How can a small protein grip a surface where acidic and basic side chains lie among loops and nonpolar patches? Water already solvates charged groups well, so a binder has to repay the cost of displacing it. The target here is a stress-response A/B barrel domain-containing protein from Burkholderiaceae, and the binder is a helical miniprotein of 82 residues.

Target sequence: MIPSKGPVRHIVLCRFRSEVAAPSRLAFFEQIRRLAEIPEIAFTNFQCGPNISPEGYGLDLADGFMMDFDSRDECFIYLAHPTHRAIVARLIEALEGGVHGLLVFDITLDSHEKPERKTRPVLHQHGNARSSRTAQPHD

Starting binder: SKKLKKVIEKIKKGEYTDEELRKILSKAGEPEKRFIKKAVLFFKALKAGKSEEFLKSRLEKMQELAKLIGLSEKEFDEYVFN

Co-folded model of the target and the binder:
Amino acid sequence: MIPSKGPVRHIVLCRFRSEVAAPSRLAFFEQIRRLAEIPEIAFTNFQCGPNISPEGYGLDLADGFMMDFDSRDECFIYLAHPTHRAIVARLIEALEGGVHGLLVFDITLDSHEKPERKTRPVLHQHGNARSSRTAQPHD
Amino acid sequence: SKKLKKVIEKIKKGEYTDEELRKILSKAGEPEKRFIKKAVLFFKALKAGKSEEFLKSRLEKMQELAKLIGLSEKEFDEYVFN
Repeated sequence: MIPSKGPVRHIVLCRFRSEVAAPSRLAFFEQIRRLAEIPEIAFTNFQCGPNISPEGYGLDLADGFMMDFDSRDECFIYLAHPTHRAIVARLIEALEGGVHGLLVFDITLDSHEKPERKTRPVLHQHGNARSSRTAQPHD
Repeated sequence: SKKLKKVIEKIKKGEYTDEELRKILSKAGEPEKRFIKKAVLFFKALKAGKSEEFLKSRLEKMQELAKLIGLSEKEFDEYVFN
């Protein structure tokens, strides 16, 4: 079965070589963020930064970024774009073990407004889920 | 706005440079920027011969964004289908 056509969160974690200082890491991420200036690259919600988890389960992936696409196809347009590919090629040269310092993880995003059967998924803590304001959806 | 209509017309015809669109996008607010980008993607997919089902899903997203920027259904139809 084909994965969901809905929104996708694209998550990229990086294991930089130890000599790559924080300003250089941020400069790579800024180059990625600025890809949103390209008309056919349509991601939103870009975030980046160091891993701040105290848990010790990061596998030395100490920095990363993420963004959202409205569909898998739009993510593929971004991935295939020559400007993106050029930035990634340089990023990989800065990673410990090259491509092995890169972890890419895509997840689908739920539509919280209209679940297939009802408007509100149970997973929300807010009153907007099942308890909310204007219930409504129906099968 | 009438300026947005002209931008969409250029996108429909493919008569623009990346630099021209980047300037337009830099001046647009977020909902309008998203709408313009979706128009770029829609008309490129149309020219590429993508399926009607594919195009319909992109058109639905454009219609959603059009509401956020205050376009009426009539204005949207005029801008996109004219």

All structures and binding changes below are computed predictions, unconfirmed by measurement. Each candidate mutates the binder and is compared with the baseline, the best design up to that point.

What do K37W and F54I do to binding? Binder K37 hydrogen-bonds to the backbone of target A36 and I41 and lies against A42, while binder F54 rests on target D73.

Result: Predicted binding becomes much weaker, and the model finds no reliable placement for the binder. Tryptophan probably cannot replace a slender lysine reaching to backbone carbonyls, though the two mutations are not separated.

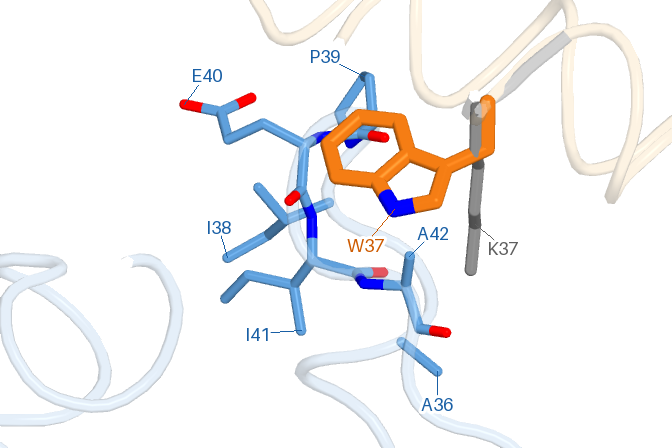
K37W beside target A36, I41 and A42, with the old side chain gray, the new one orange and target residues blue. Here and below, any dashes link polar atoms that lie close in one sampled model; a bond that most other predictions lack is treated as absent in the text.

Do K37L and K38R favour binding or disfavour it? K37 holds the target backbone, and its neighbour K38 forms salt bridges with target D70 and E74.

Result: They are predicted to disfavour it heavily, leaving the binding mode uncertain. Arginine keeps the charge, whereas leucine's side chain cannot hydrogen-bond, which makes K37L the likelier culprit.

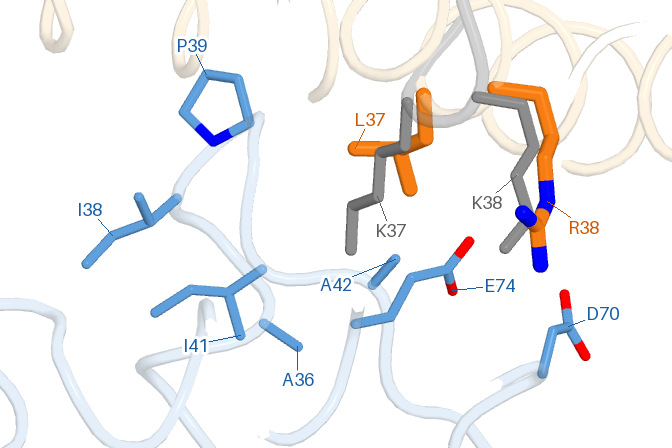
K38R and K37L with target A36, I41, D70 and E74.

Verdict on V40E? Binder V40 only grazes target P39 and E40.

Result: Very detrimental in the prediction, with no trustworthy complex. Even a light contact can be sensitive: the new carboxylate would probably sit near the negative charge of target E40.

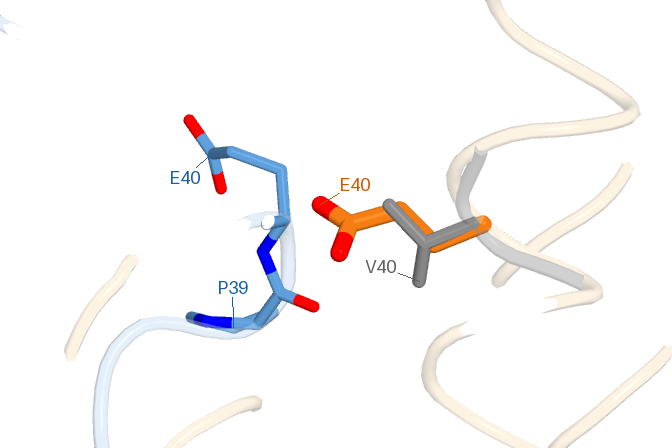
V40E next to target P39 and E40.

True or false: the L25I, R34K, K37N candidate binds less tightly than the baseline? L25 leans on target P39, R34 touches target T44 and pairs with D70, and K37 bonds to the target backbone.

Result: True, predicted binding is far weaker, and the pose is unresolved. Asparagine may be too short to do the job of K37, but any of the three could contribute.

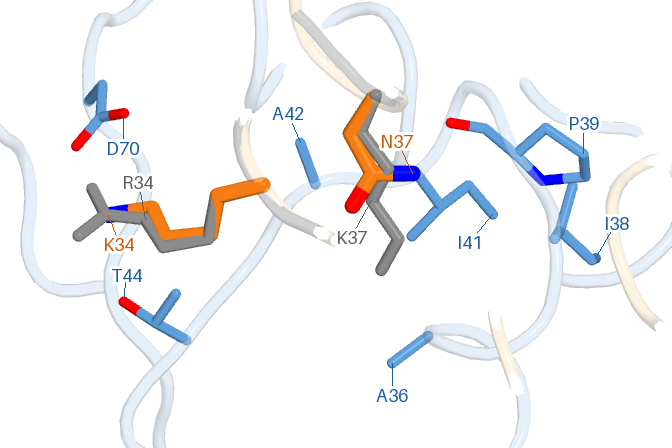
K37N and R34K with target A36, I41, T44 and D70.

Are L25Y, R34Y and K61H predicted to strengthen or weaken binding? L25 meets target P39, while R34 and K61 both contact target D70.

Result: They are predicted to weaken it greatly, and no convincing pose emerges. Removing two positive charges near D70 is a plausible cause, as is crowding at P39.

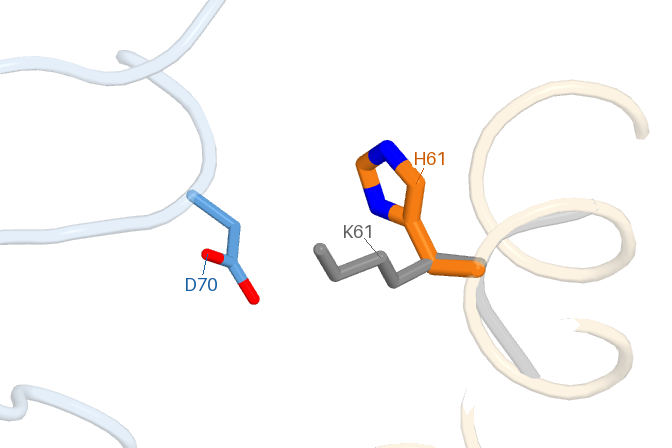
K61H beside target D70.

What consequence do L25Q and R34K have? The original leucine covers target P39, and the arginine spans target T44 and D70.

Result: Predicted binding becomes weaker, again without a dependable pose. A polar amide may suit the proline ring poorly, and lysine lacks arginine's broad, flat tip.

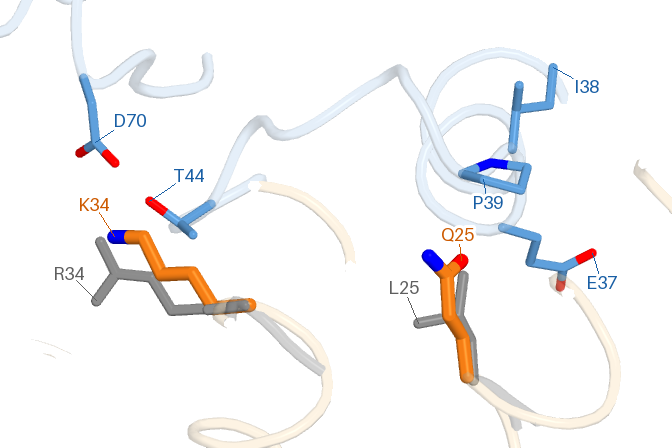
L25Q and R34K with target P39, T44 and D70.

Does R58Y favour binding or disfavour it? Binder R58, on helix 4, makes a salt bridge with target D73.

Result: The prediction favours it, and this candidate becomes the baseline. The binder shifts, and Y58 hydrogen-bonds to D73 while lying against target E74. Tyrosine seems to keep a polar link to the acid while adding a ring for packing.

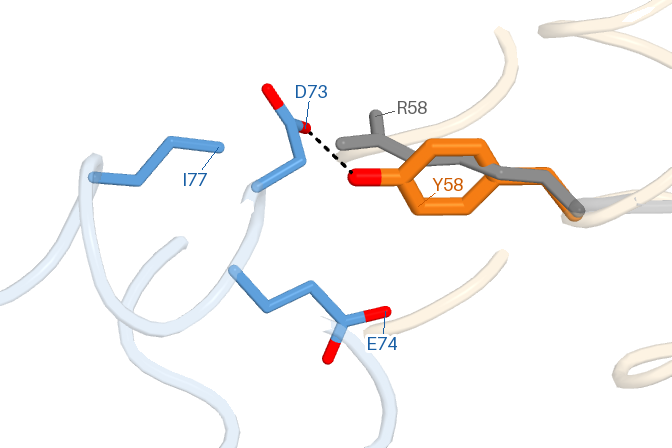
R58Y with target D73, E74 and I77.

Verdict on L25M and Q63E? L25 sits on target P39, and Q63 has no lasting contact with the target.

Result: Beneficial by prediction, so both are carried forward. M25 stays on P39, and E63 still lacks a steady partner. As the pose adjusts, binder D18 and K37 gain contact with P39, and binder R22 moves from P39 to target E37. Flexible methionine may let the helices settle around the proline, though its effect is not isolated.

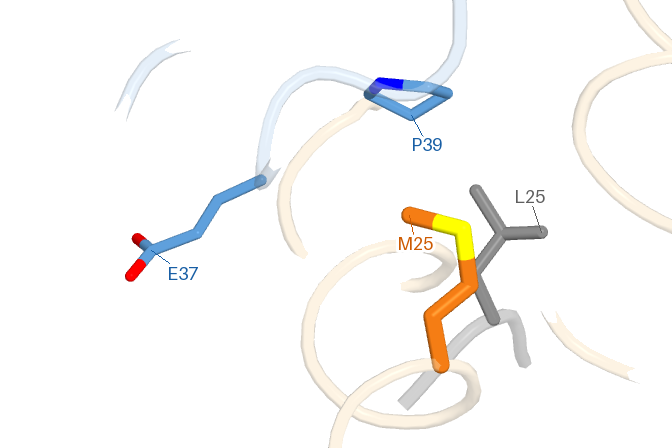
L25M near target E37 and P39.

True or false: the K38N, K44E, F54E candidate binds less tightly than the baseline? K38 pairs with target D70 and E74, K44 pairs with target E40, and F54 contacts target D73.

Result: True, it is predicted to bind far less tightly, and its placement is uncertain. Two cations disappear and two anions arrive opposite target acids, so repulsion is a likely explanation.

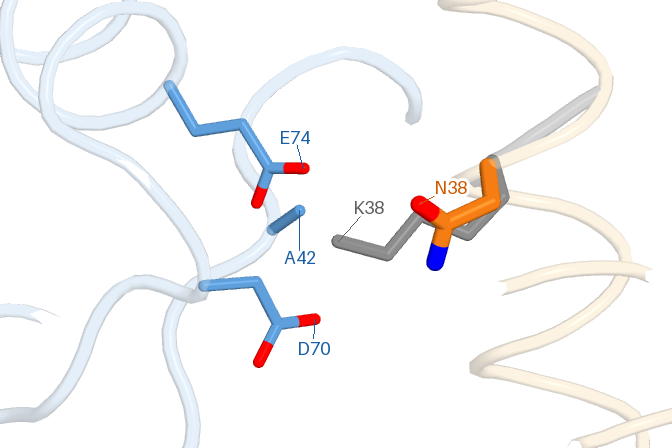
K38N with target A42, D70 and E74.

Are K12R, F54I and K56E predicted to strengthen or weaken binding? F54 rests on target D73, while neither lysine touches the target consistently.

Result: They are predicted to strengthen it greatly, and all three enter the baseline. In a shifted pose, I54 keeps the D73 contact, E56 lies against target R117, and R12 has no steady partner. Binder K50 gains a salt bridge with D73, and K38 packs against target E74. An acid may suit the target's basic loop better than lysine does, but credit cannot be assigned. Since F54I is tolerated here, K37W looks more responsible for the earlier loss.

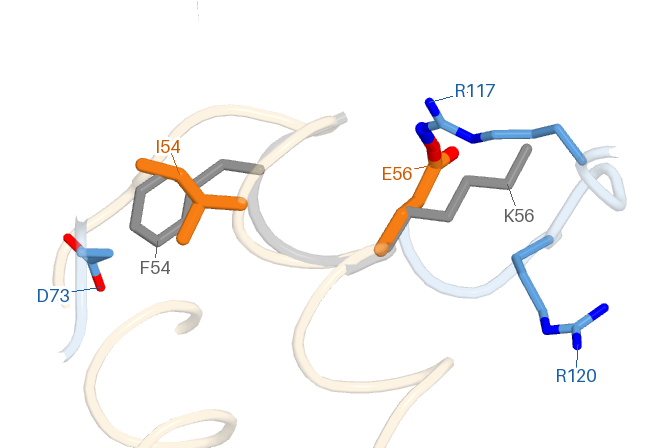
K56E and F54I with target D73, R117 and R120.

What consequence does E60D have? In the current baseline, binder E60 forms a salt bridge with target K5.

Result: Essentially none; predicted binding is unchanged and the baseline stays. D60 pairs with target K114 and R120 instead, apparently trading one ionic arrangement for an equivalent one.

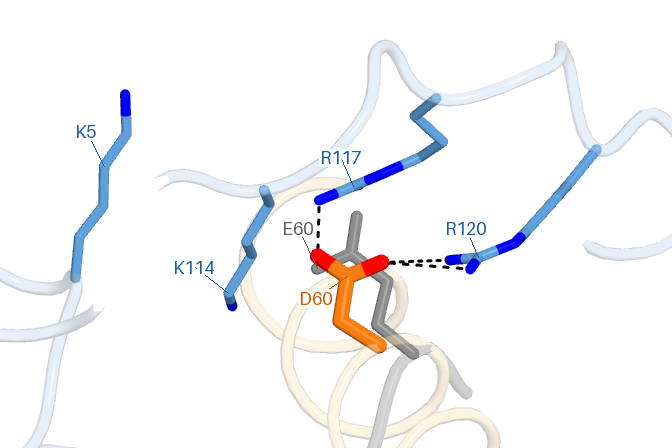
E60D among target K5, K114, R117 and R120.

Does K38E favour binding or disfavour it? K38 packs against target D70 and E74 and forms salt bridges with both.

Result: It is predicted to disfavour it strongly. E38 puts negative charge close to both acids and the pose moves; a new contact between binder E53 and target K5 does not compensate. This lone mutation is the clearest evidence that the site prefers a cation here.

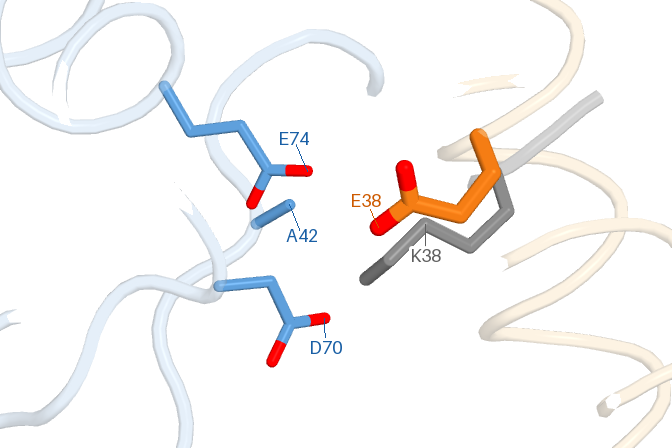
K38E with target A42, D70 and E74.

Verdict on K3E and F81S? Binder K3 has no regular partner, and F81 lies against target V122.

Result: Neutral in the prediction, so neither is kept. E3 makes no steady contact, and S81 forms a backbone hydrogen bond with target Q125. The ring may be dispensable, or the new bond may offset its loss.

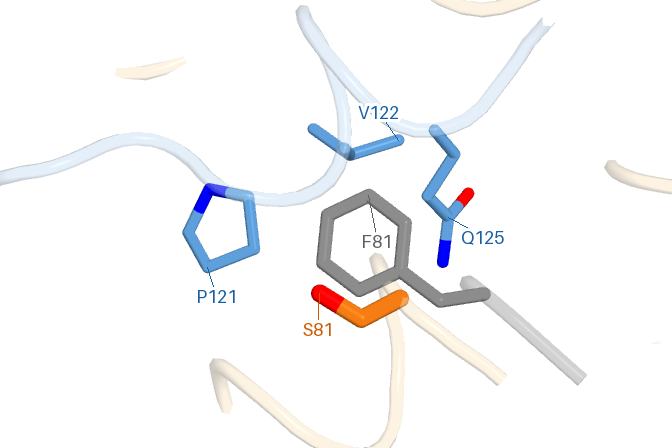
F81S near target P121, V122 and Q125.

True or false: the E60L candidate binds less tightly than the baseline? E60 is the partner of target K5.

Result: False; predicted binding is roughly equal, and the baseline stands. L60 merely brushes target P115. Together with E60D, this suggests that a salt bridge at this position adds little.

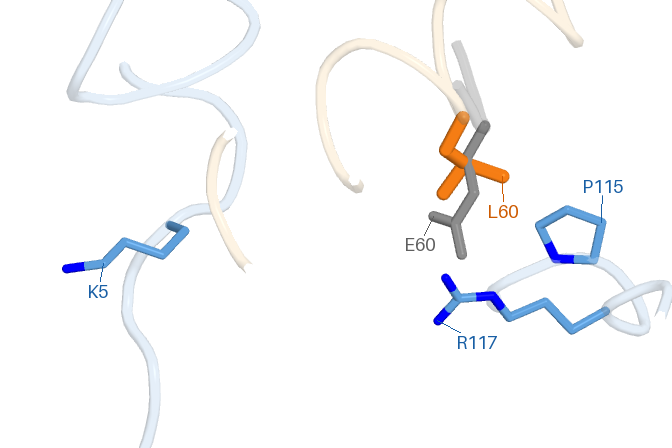
E60L with target K5, P115 and R117.

Are R34K, Y58Q and K61G predicted to strengthen or weaken binding? R34 contacts target T44 and D70, Y58 bonds to target D73 and packs against D73 and E74, and K61 pairs with D70.

Result: They are predicted to weaken it sharply. K34 keeps the D70 salt bridge but loses T44, Q58 scarcely reaches D73, and G61 has no steady contact. Binder K38 and K50 also lose packing against these acids. The patch probably needs close coverage as well as charge, and glycine may also loosen the helix.

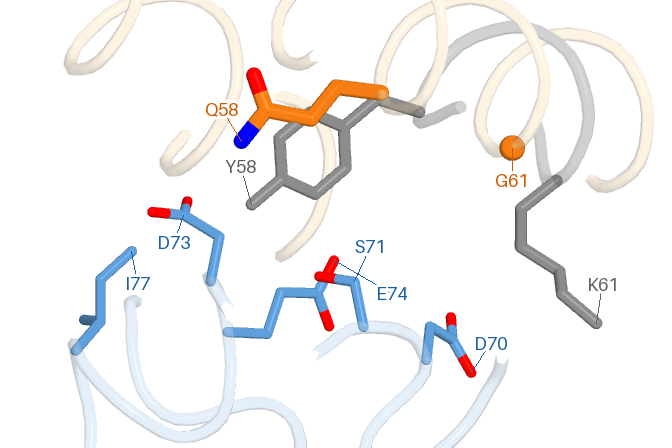
Y58Q and K61G with target D70, D73 and E74.

What consequence do K37N and L41A have? K37 bonds to the backbone of target A36 and I41 and touches P39 and A42, while binder L41 fits against target E40, E74 and I77.

Result: Predicted binding becomes much weaker, with no credible pose. Both side chains shrink, probably giving up backbone hydrogen bonds and leaving a gap beside them.

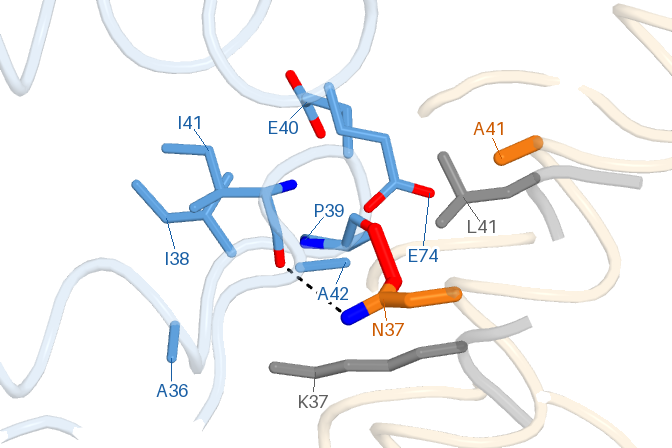
K37N and L41A with target A36, E40, I41 and E74.

The best design overall carries K12R, L25M, F54I, K56E, R58Y and Q63E. It is predicted to bind far better than the start, with a confidently modelled interface.

Final binder: SKKLKKVIEKIRKGEYTDEELRKIMSKAGEPEKRFIKKAVLFFKALKAGKSEEILESYLEKMEELAKLIGLSEKEFDEYVFN

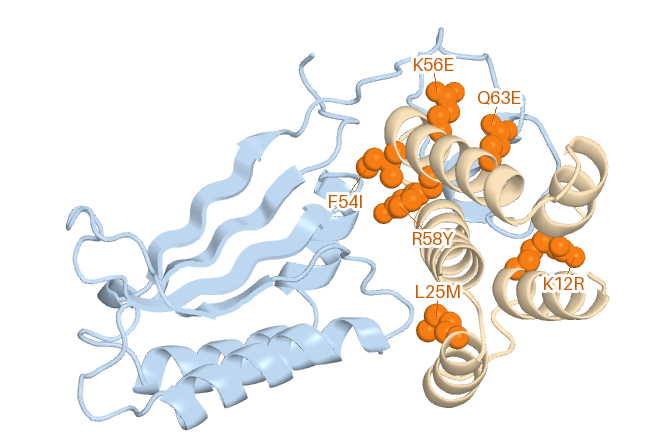
The whole final complex, with the target pale blue, the binder pale orange and side chains that differ from the start as orange spheres.

So what does this target want? The predictions favor positive charge facing its acids: binder R34, K38 and K61 around target D70 and E74, K44 at target E40, and K50 at target D73. They favor lysine at binder position 37 for the target backbone, although its replacements always come with other mutations. Packing matters too, with tyrosine at 58 against target D73 and E74, and nonpolar M25, L41 and I54 against target P39, I77 and D73 respectively.

Acids appear to fit opposite the target's basic loop, where the final binder's E56 meets R117 and its E63 pairs with R120. Binder positions 60 and 81 seem tolerant. The predictions argue against acids at binder positions 38 and 40, and against combinations that replace K37 or shorten the side chains covering the acidic patch.